Designing a minibinder against an Oleiphilus chitin-binding protein

A lysine closes the target chain, just past a short strand at the edge of the binding site. The target was a chitin-binding type-3 domain-containing protein from Oleiphilus, and the binder was an 80-residue minibinder. All structures were models, and all effects on binding were computed from them rather than measured.

Target sequence: MTDQAITLQNISGKTILVGITYFDLSGEVLDQKQLAGTVCKVTEEDGITVQDLKQESEFTIPSSLRPWFIAPPGDYHDPISGKQVQNPDYLVTWDVYKTKESTPEGEHEWWEWRPQLANPSVGQK

Starting binder: SRLLYIFEEVREFALRLVERGMSPEEAIEAGREEVRRFAERLGLSEREARYLLRPVRAMIILENDRGQVVVLPSLHEYSQ

Computed backbone of the complex, before any changes:
């Protein structure tokens, strides 16, 4: 097994499977998405852009690598969504919260992306 | 924190159920019920219990073609 740290410089061209959970203002789950693709653009300021596996669209995630984990080898599927991903290099998770802030200038709502801090758990059927 | 510890126990509980053949959806619901049992046993406040139920509901459970089950974490830090 190669012991390599994950860096912004070595992830370009790699395949990732990303789990994203959206939460509303009350903290309830609004939506949950699984996305997969190849990392095609990496900047610290603009984030990590991923070309969808069907190459029909792009999506961008924050540049933090804290929620990136080396995927156990294999082809993955999510039985709920039906998505399948062949031998991804990494598994990535993000929680995204709708946030509201009141300032003297007014109220603003935005999406705050929070990284997961725990490693994936792996078991065997 | 004790909330993180409880979440980890519940995630392991759900993982074991899937390993034994339970569907991910059923295992997640069983995990949510396990949170309720923890809340009762340990005297968690309603707010603490609700806080745990959210990330357990949000767990993403994947299977690969080598028989592995992977539970992606979905726990944010309990707020400061």

The binder laid its second strand along target residues S121 to K125, flanked by its first strand and first helix. Each variant was compared with the parent, the best design up to that point, and replaced it only if predicted to bind better. Changes always refer to binder residues.

1. D65->N, Q68->N and L75->D sent predicted binding sharply downward. The variant could not be placed reliably, so only the old contacts offered clues. Binder D65, in the loop between the strands, had hydrogen-bonded to the backbone of target D75 despite their like charges. Binder Q68 and L75 had only grazed the target.

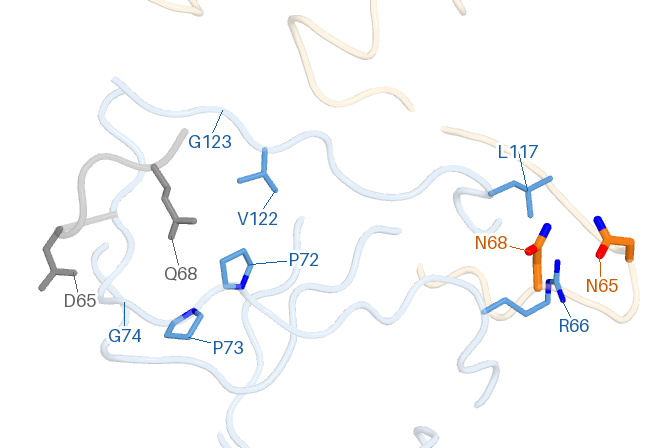
D65->N and Q68->N overlaid on the parent's pose near target P72, P73 and G74, with old side chains gray, new ones orange and target residues blue. Only one of the repeated predictions is pictured each time, with dashes for its possible hydrogen bonds; the text goes by what most predictions agree on, which may be fewer bonds.

2. For this binder, V18->I, N64->D, V70->L and L75->I were predicted to hinder binding severely, leaving no dependable pose. Binder N64 had hydrogen-bonded to target Y76 and the backbone of target P73. Aspartate cannot donate a hydrogen bond to a backbone carbonyl, which may have mattered, as may extra bulk where binder V70 met target P72, L91 and V122.

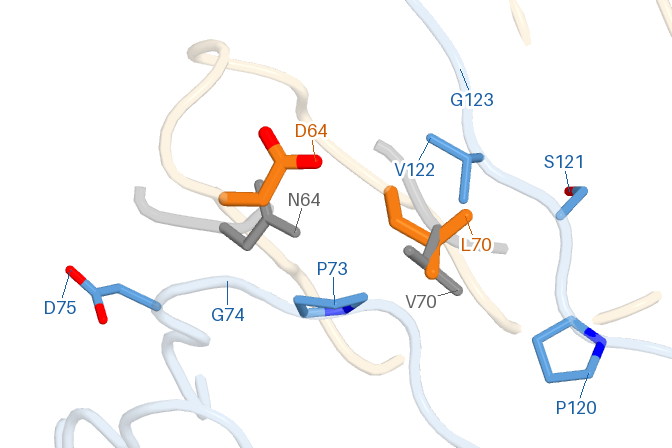
V70->L and N64->D with target P73, G74, D75 and V122.

3. With E19->D, D65->P and L75->K in place, predicted binding fell steeply and the pose became uncertain. Binder E19, on the first helix, had reached the backbone of target Q124, and aspartate is shorter. Proline lacks a backbone NH and restricts loop shape, so it perhaps disturbed the pairing with target D75.

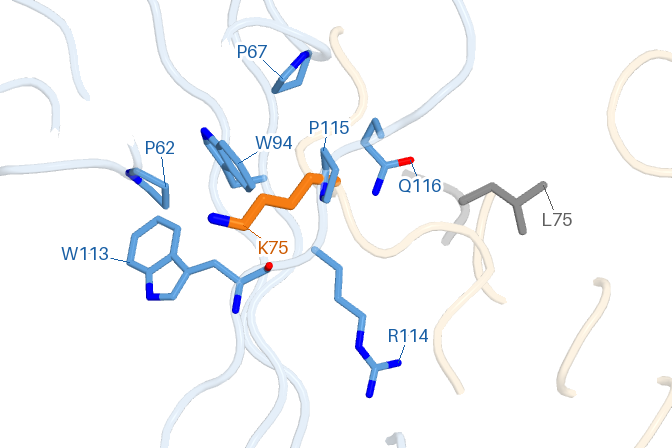
L75->K overlaid on the parent's pose near target W113, R114, P115 and Q116.

4. The model indicated that E19->N, P24->L and E63->D greatly weakened the interface, and it found no reliable arrangement. Binder E63, on the first strand, had formed a salt bridge with target K125. Aspartate kept the charge but possibly lacked the reach. Binder P24 had made no steady contact.

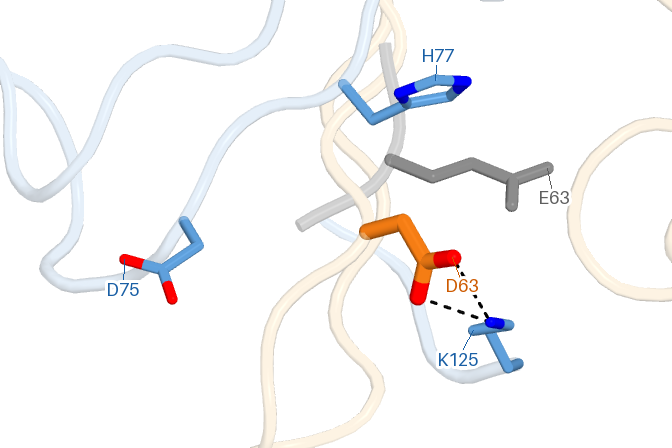
E63->D with target D75, H77 and K125.

5. For L62->T, E63->R and D65->E, the predicted direction was far downward, with no trustworthy pose. Binder L62 had rested against target L17, Y76 and L91, a hydrophobic patch that small, polar threonine would probably cover poorly. Arginine also put a positive charge where the partner of target K125 had been.

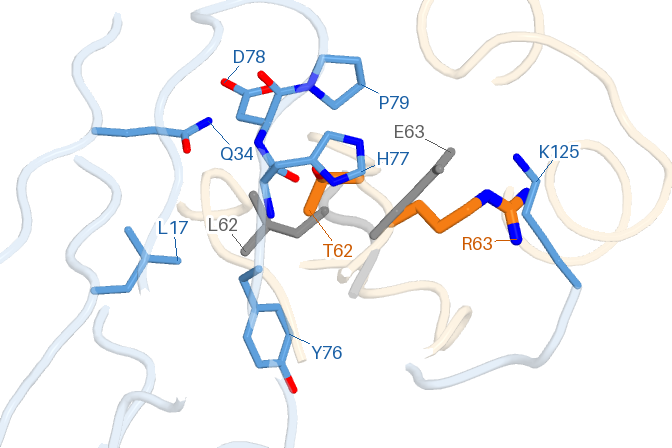
L62->T and E63->R overlaid on the parent's pose near target L17, Y76 and K125.

6. M59->P, G67->D and L75->I were expected to hinder binding badly, and the placement was unresolved. Binder G67 began the second strand, its backbone bonding to target Q124 and K125. Glycine allows backbone angles that other residues resist, so aspartate may have strained this turn.

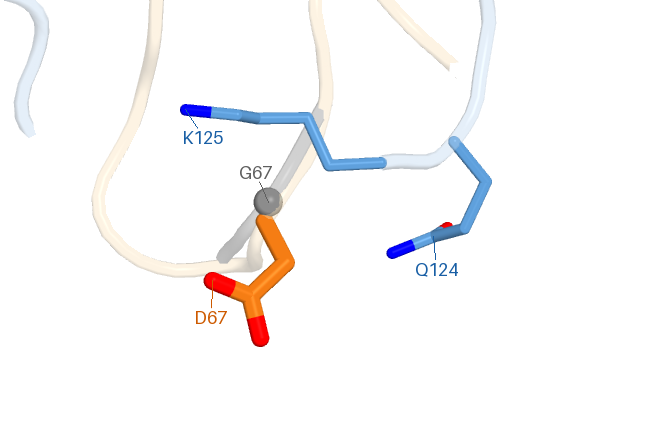
G67->D with target Q124 and K125.

7. With E19->M, A58->G and Q68->N in place, predicted binding rose, and this variant became the parent. Binder M19 still touched target G123 but lost the hydrogen bond to target Q124. Binder G58, ending the third helix, traded nonpolar contact with target T21 and F23 for a backbone bond to T21. Binder N68 settled against target P72, whose backbone gained a bond from binder N64. Other contacts were lost, and no single change could be credited. Q68->N had also appeared in variant 1, so it was evidently tolerable in different company.

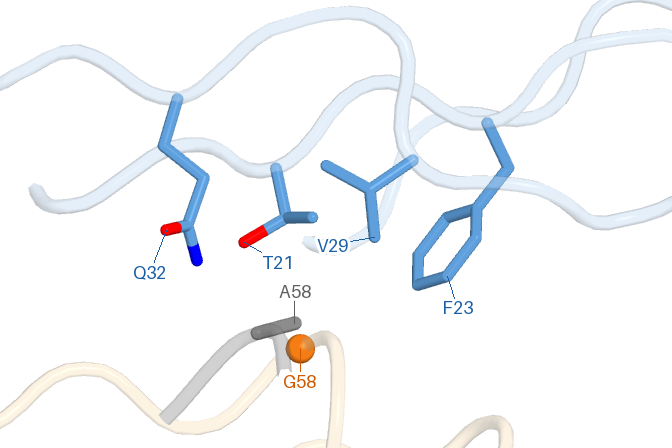
A58->G with target T21, F23, V29 and Q32.

8. In the model, R11->Q, G58->V, L75->F and H76->N strengthened the interface, and all were carried forward. Binder Q11, on the first helix, kept the bond to the backbone of target N119 and added one to target S121. Binder V58 restored nonpolar contact with target T21 and F23. In the loop after the second strand, binder F75 kept its backbone bond to target L117, while binder N76 bonded to target D95 instead of Y97. Binder L4 and F7 also met target A118. The neutral amides plausibly suited these polar partners, though their share of the gain was unknown.

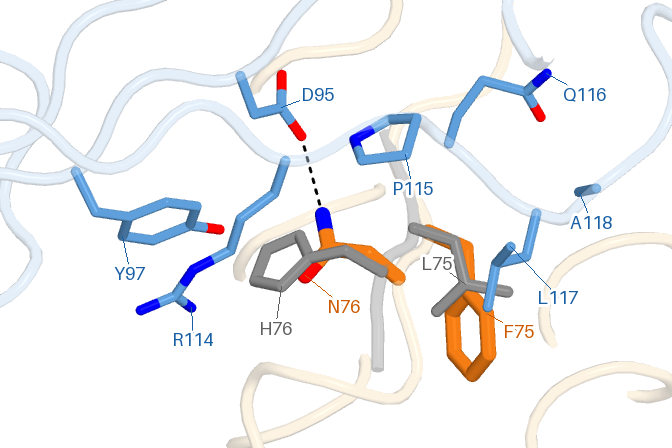
H76->N and L75->F with target D95, Y97, R114 and L117.

9. E63->N, R66->Y and V71->H moved predicted binding far downward, without a settled pose. Asparagine removed the charge that had paired with target K125. Binder R66 had lain against target P73 and G74, and binder V71 had paired with the backbone of target S121. Histidine favors strands less than valine does and may have loosened that pairing.

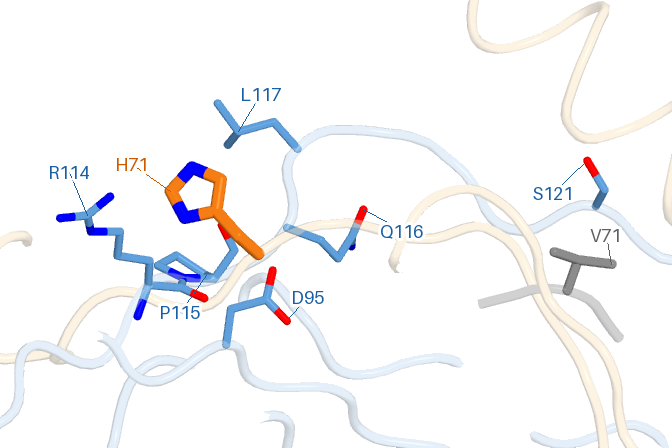
V71->H overlaid on the parent's pose near target Q116, L117 and S121.

10. For this parent, N64->H, D65->H and P73->W were predicted to be very harmful, and no convincing complex emerged. Binder P73 had nestled against target Q116, A118, N119 and P120, where tryptophan was probably too large. The histidines replaced the residues that had held target P72 to Y76 through hydrogen bonds.

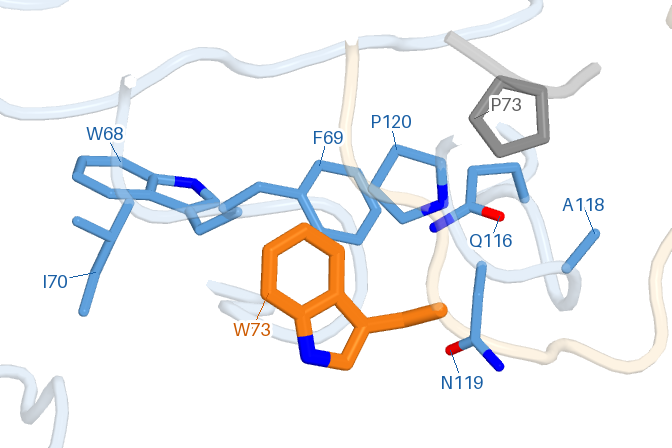
P73->W overlaid on the parent's pose near target Q116, A118, N119 and P120.

11. With F7->Y, V58->A and R66->N in place, computed binding rose, giving a new parent. Binder Y7 met target A118 as phenylalanine had. Binder A58, the starting residue again, kept its contacts with target F23 and Q32 but left T21. Binder N66 exchanged surface contact with target P73 and G74 for a hydrogen bond to the P73 backbone. That bond may have helped, but binder R57 lost a salt bridge to target E28, and the contacts did not clearly explain the gain.

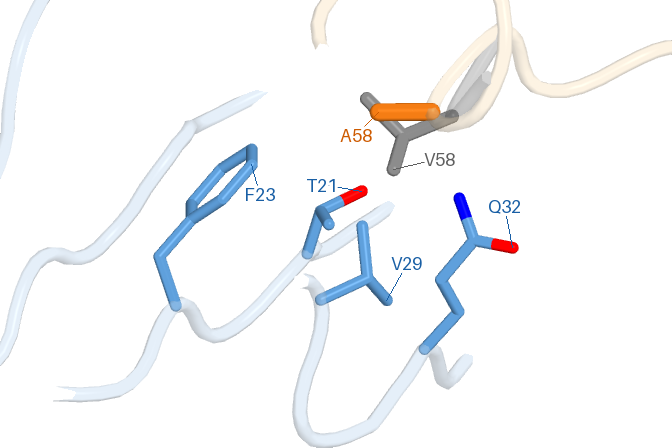
V58->A with target T21, F23, V29 and Q32.

12. According to the model, Q11->E, E63->A and D65->E weakened the interface drastically, leaving its geometry in doubt. Glutamate could not donate hydrogen bonds as binder Q11 could, and alanine could not form the salt bridge to target K125. The longer acid at binder position 65 may also have sat badly beside target D75.

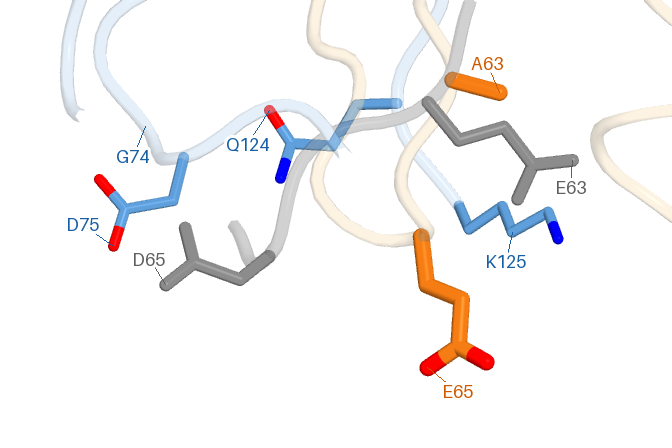
D65->E and E63->A overlaid on the parent's pose near target G74, D75, Q124 and K125.

13. For E8->M, E12->A, V71->F and L72->T, predicted binding went steeply downward and no pose held. Alanine removed the side chain with which binder E12 had bonded to target S121. Binder V71 had paired with that same serine, and binder L72 had touched target T93, so reshaping both perhaps unsettled the end of the strand.

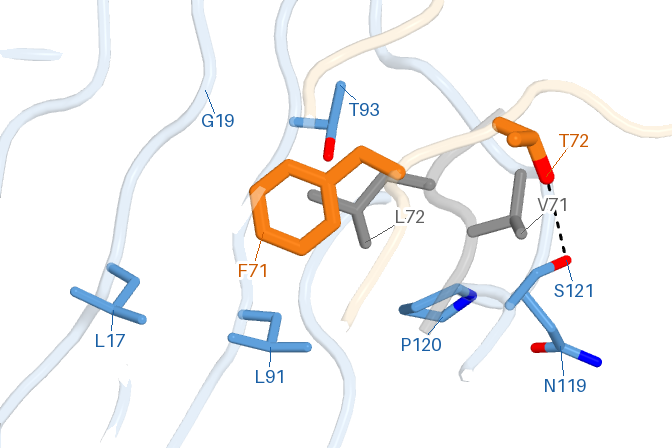
L72->T and V71->F with target L91, T93, P120 and S121.

14. M59->H, V70->F and S74->Y were expected to hinder binding greatly, and the binder's position was unclear. Binder V70 had fitted among target P72, L91 and V122, and binder S74 had hydrogen-bonded to target D95. Aromatic rings probably crowded these places. Leucine at position 70, in variant 2, was consistent with that reading.

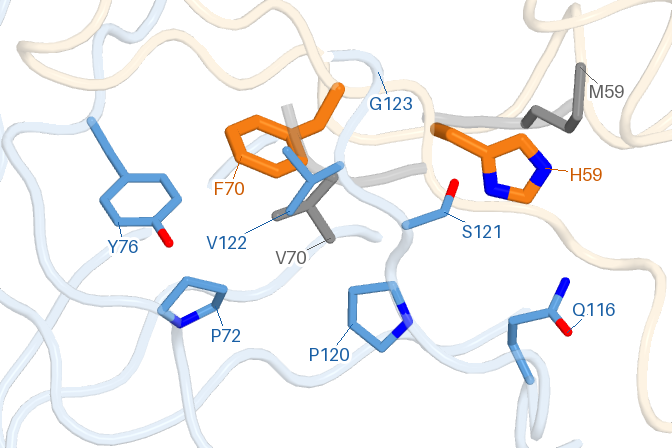
V70->F and M59->H with target P72, Y76, P120 and V122.

15. With L15->M, V18->M and E77->R in place, predicted binding dropped heavily, with no credible pose. Binder L15 had covered target S121 to G123, binder V18 had only brushed target K125, and binder E77 had leaned on target L117. The methionines were mild substitutions and the arginine reversed a charge, but the contacts did not explain so large a loss.

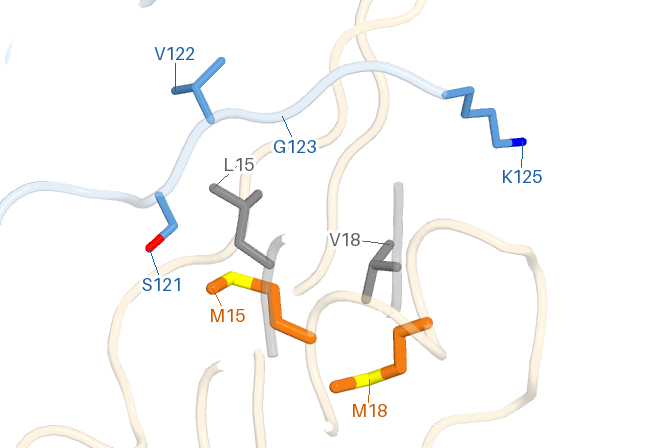
L15->M and V18->M with target S121, V122, G123 and K125.

16. The model suggested that Q11->K, N64->H and V69->W severely weakened the interface, which it could no longer define. Histidine probably could not reproduce the bonds of binder N64 to target P72, P73 and Y76. Tryptophan added bulk where binder V69 had paired with target G123 and touched K125, and lysine replaced the amide that had bridged target N119 and S121.

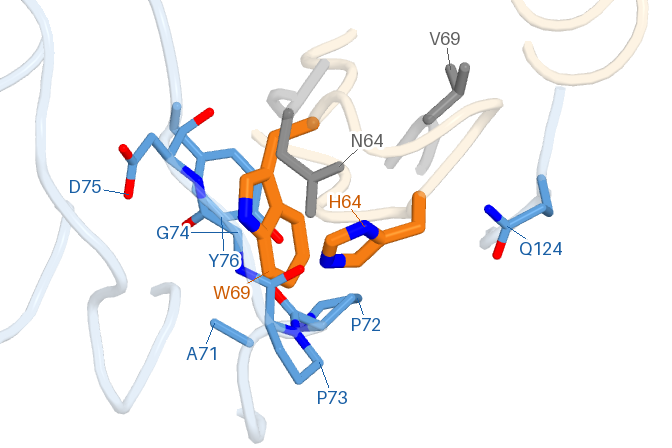
N64->H and V69->W overlaid on the parent's pose near target P72, P73, Y76 and Q124.

17. L15->P, I60->E and Y78->F drove predicted binding far downward and left the docking uncertain. Proline likely disrupted the first helix where it crossed the target strand. Binder I60 had lain over target G19, where a partly buried charge would be costly. Binder Y78 had made little contact.

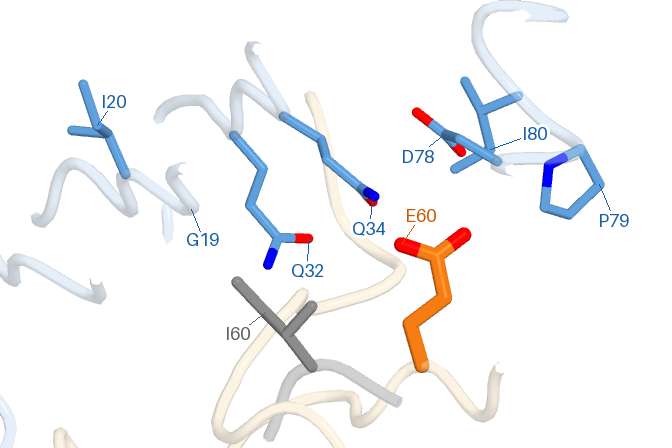
I60->E with target G19, I20, Q32 and Q34.

18. For this binder, R57->F, L62->F and F75->W were predicted to hinder binding strongly. Binder F57 lost the arginine's contact with target V29. Binder F62 added target L17 and Q34 to its neighbors Y76 and L91. Binder W75 left target L117 and gained contacts with D95 and A118, while binder L4 and Y7 lost A118. The larger rings may have displaced their surroundings despite making new contacts.

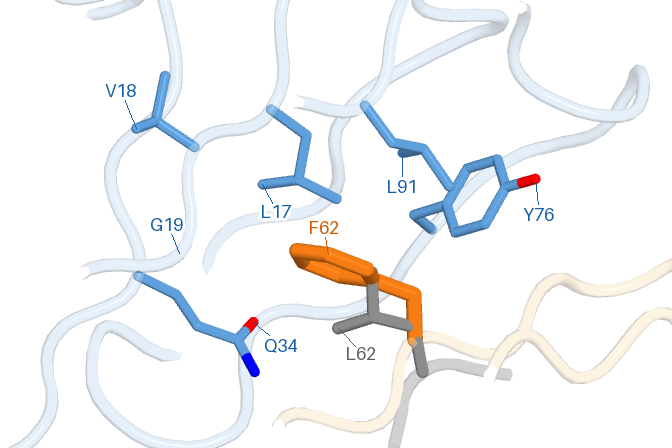
L62->F with target L17, Q34, Y76 and L91.

The best design was variant 11, which had a confidently modelled interface and was predicted to bind far better than the start. It carried F7->Y, R11->Q, E19->M, R66->N, Q68->N, L75->F and H76->N.

Final binder: SRLLYIYEEVQEFALRLVMRGMSPEEAIEAGREEVRRFAERLGLSEREARYLLRPVRAMIILENDNGNVVVLPSFNEYSQ

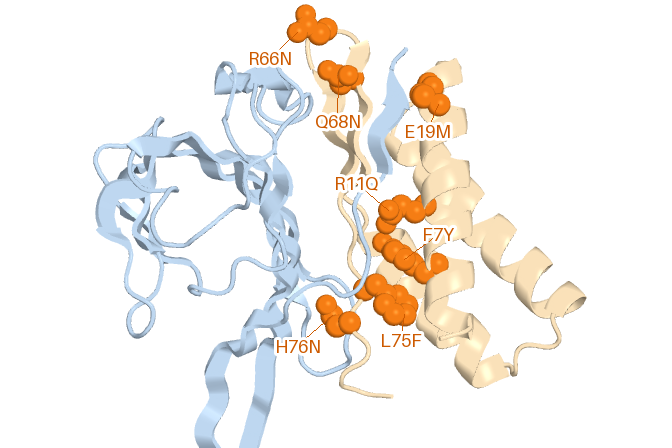
The final complex, with the target pale blue, the binder pale orange and side chains that differ from the start as orange spheres.

Because every variant combined changes, the preferences at single positions remained inferences. The predictions favored an intact binder strand paired with target S121 to K125, with glycine at 67 and compact valines at 69 to 71. They favored moderate hydrophobic side chains at binder positions 15, 60, 62 and 72, proline at 73, glutamate at 63 for target K125, and aspartate retained at 65. Neutral amides suited binder positions 11, 64, 66, 68 and 76, most of them bonding to exposed target backbone, and serine at 74 suited target D95. Binder position 58 accepted glycine, alanine or valine, while methionine at 19 and phenylalanine at 75 were accommodated. The predictions argued against larger rings at binder positions 62, 69 to 71 and 73 to 75, new prolines in the first helix or the loop between the strands, charge at 60, and any loss of the salt bridge to the target's terminal lysine.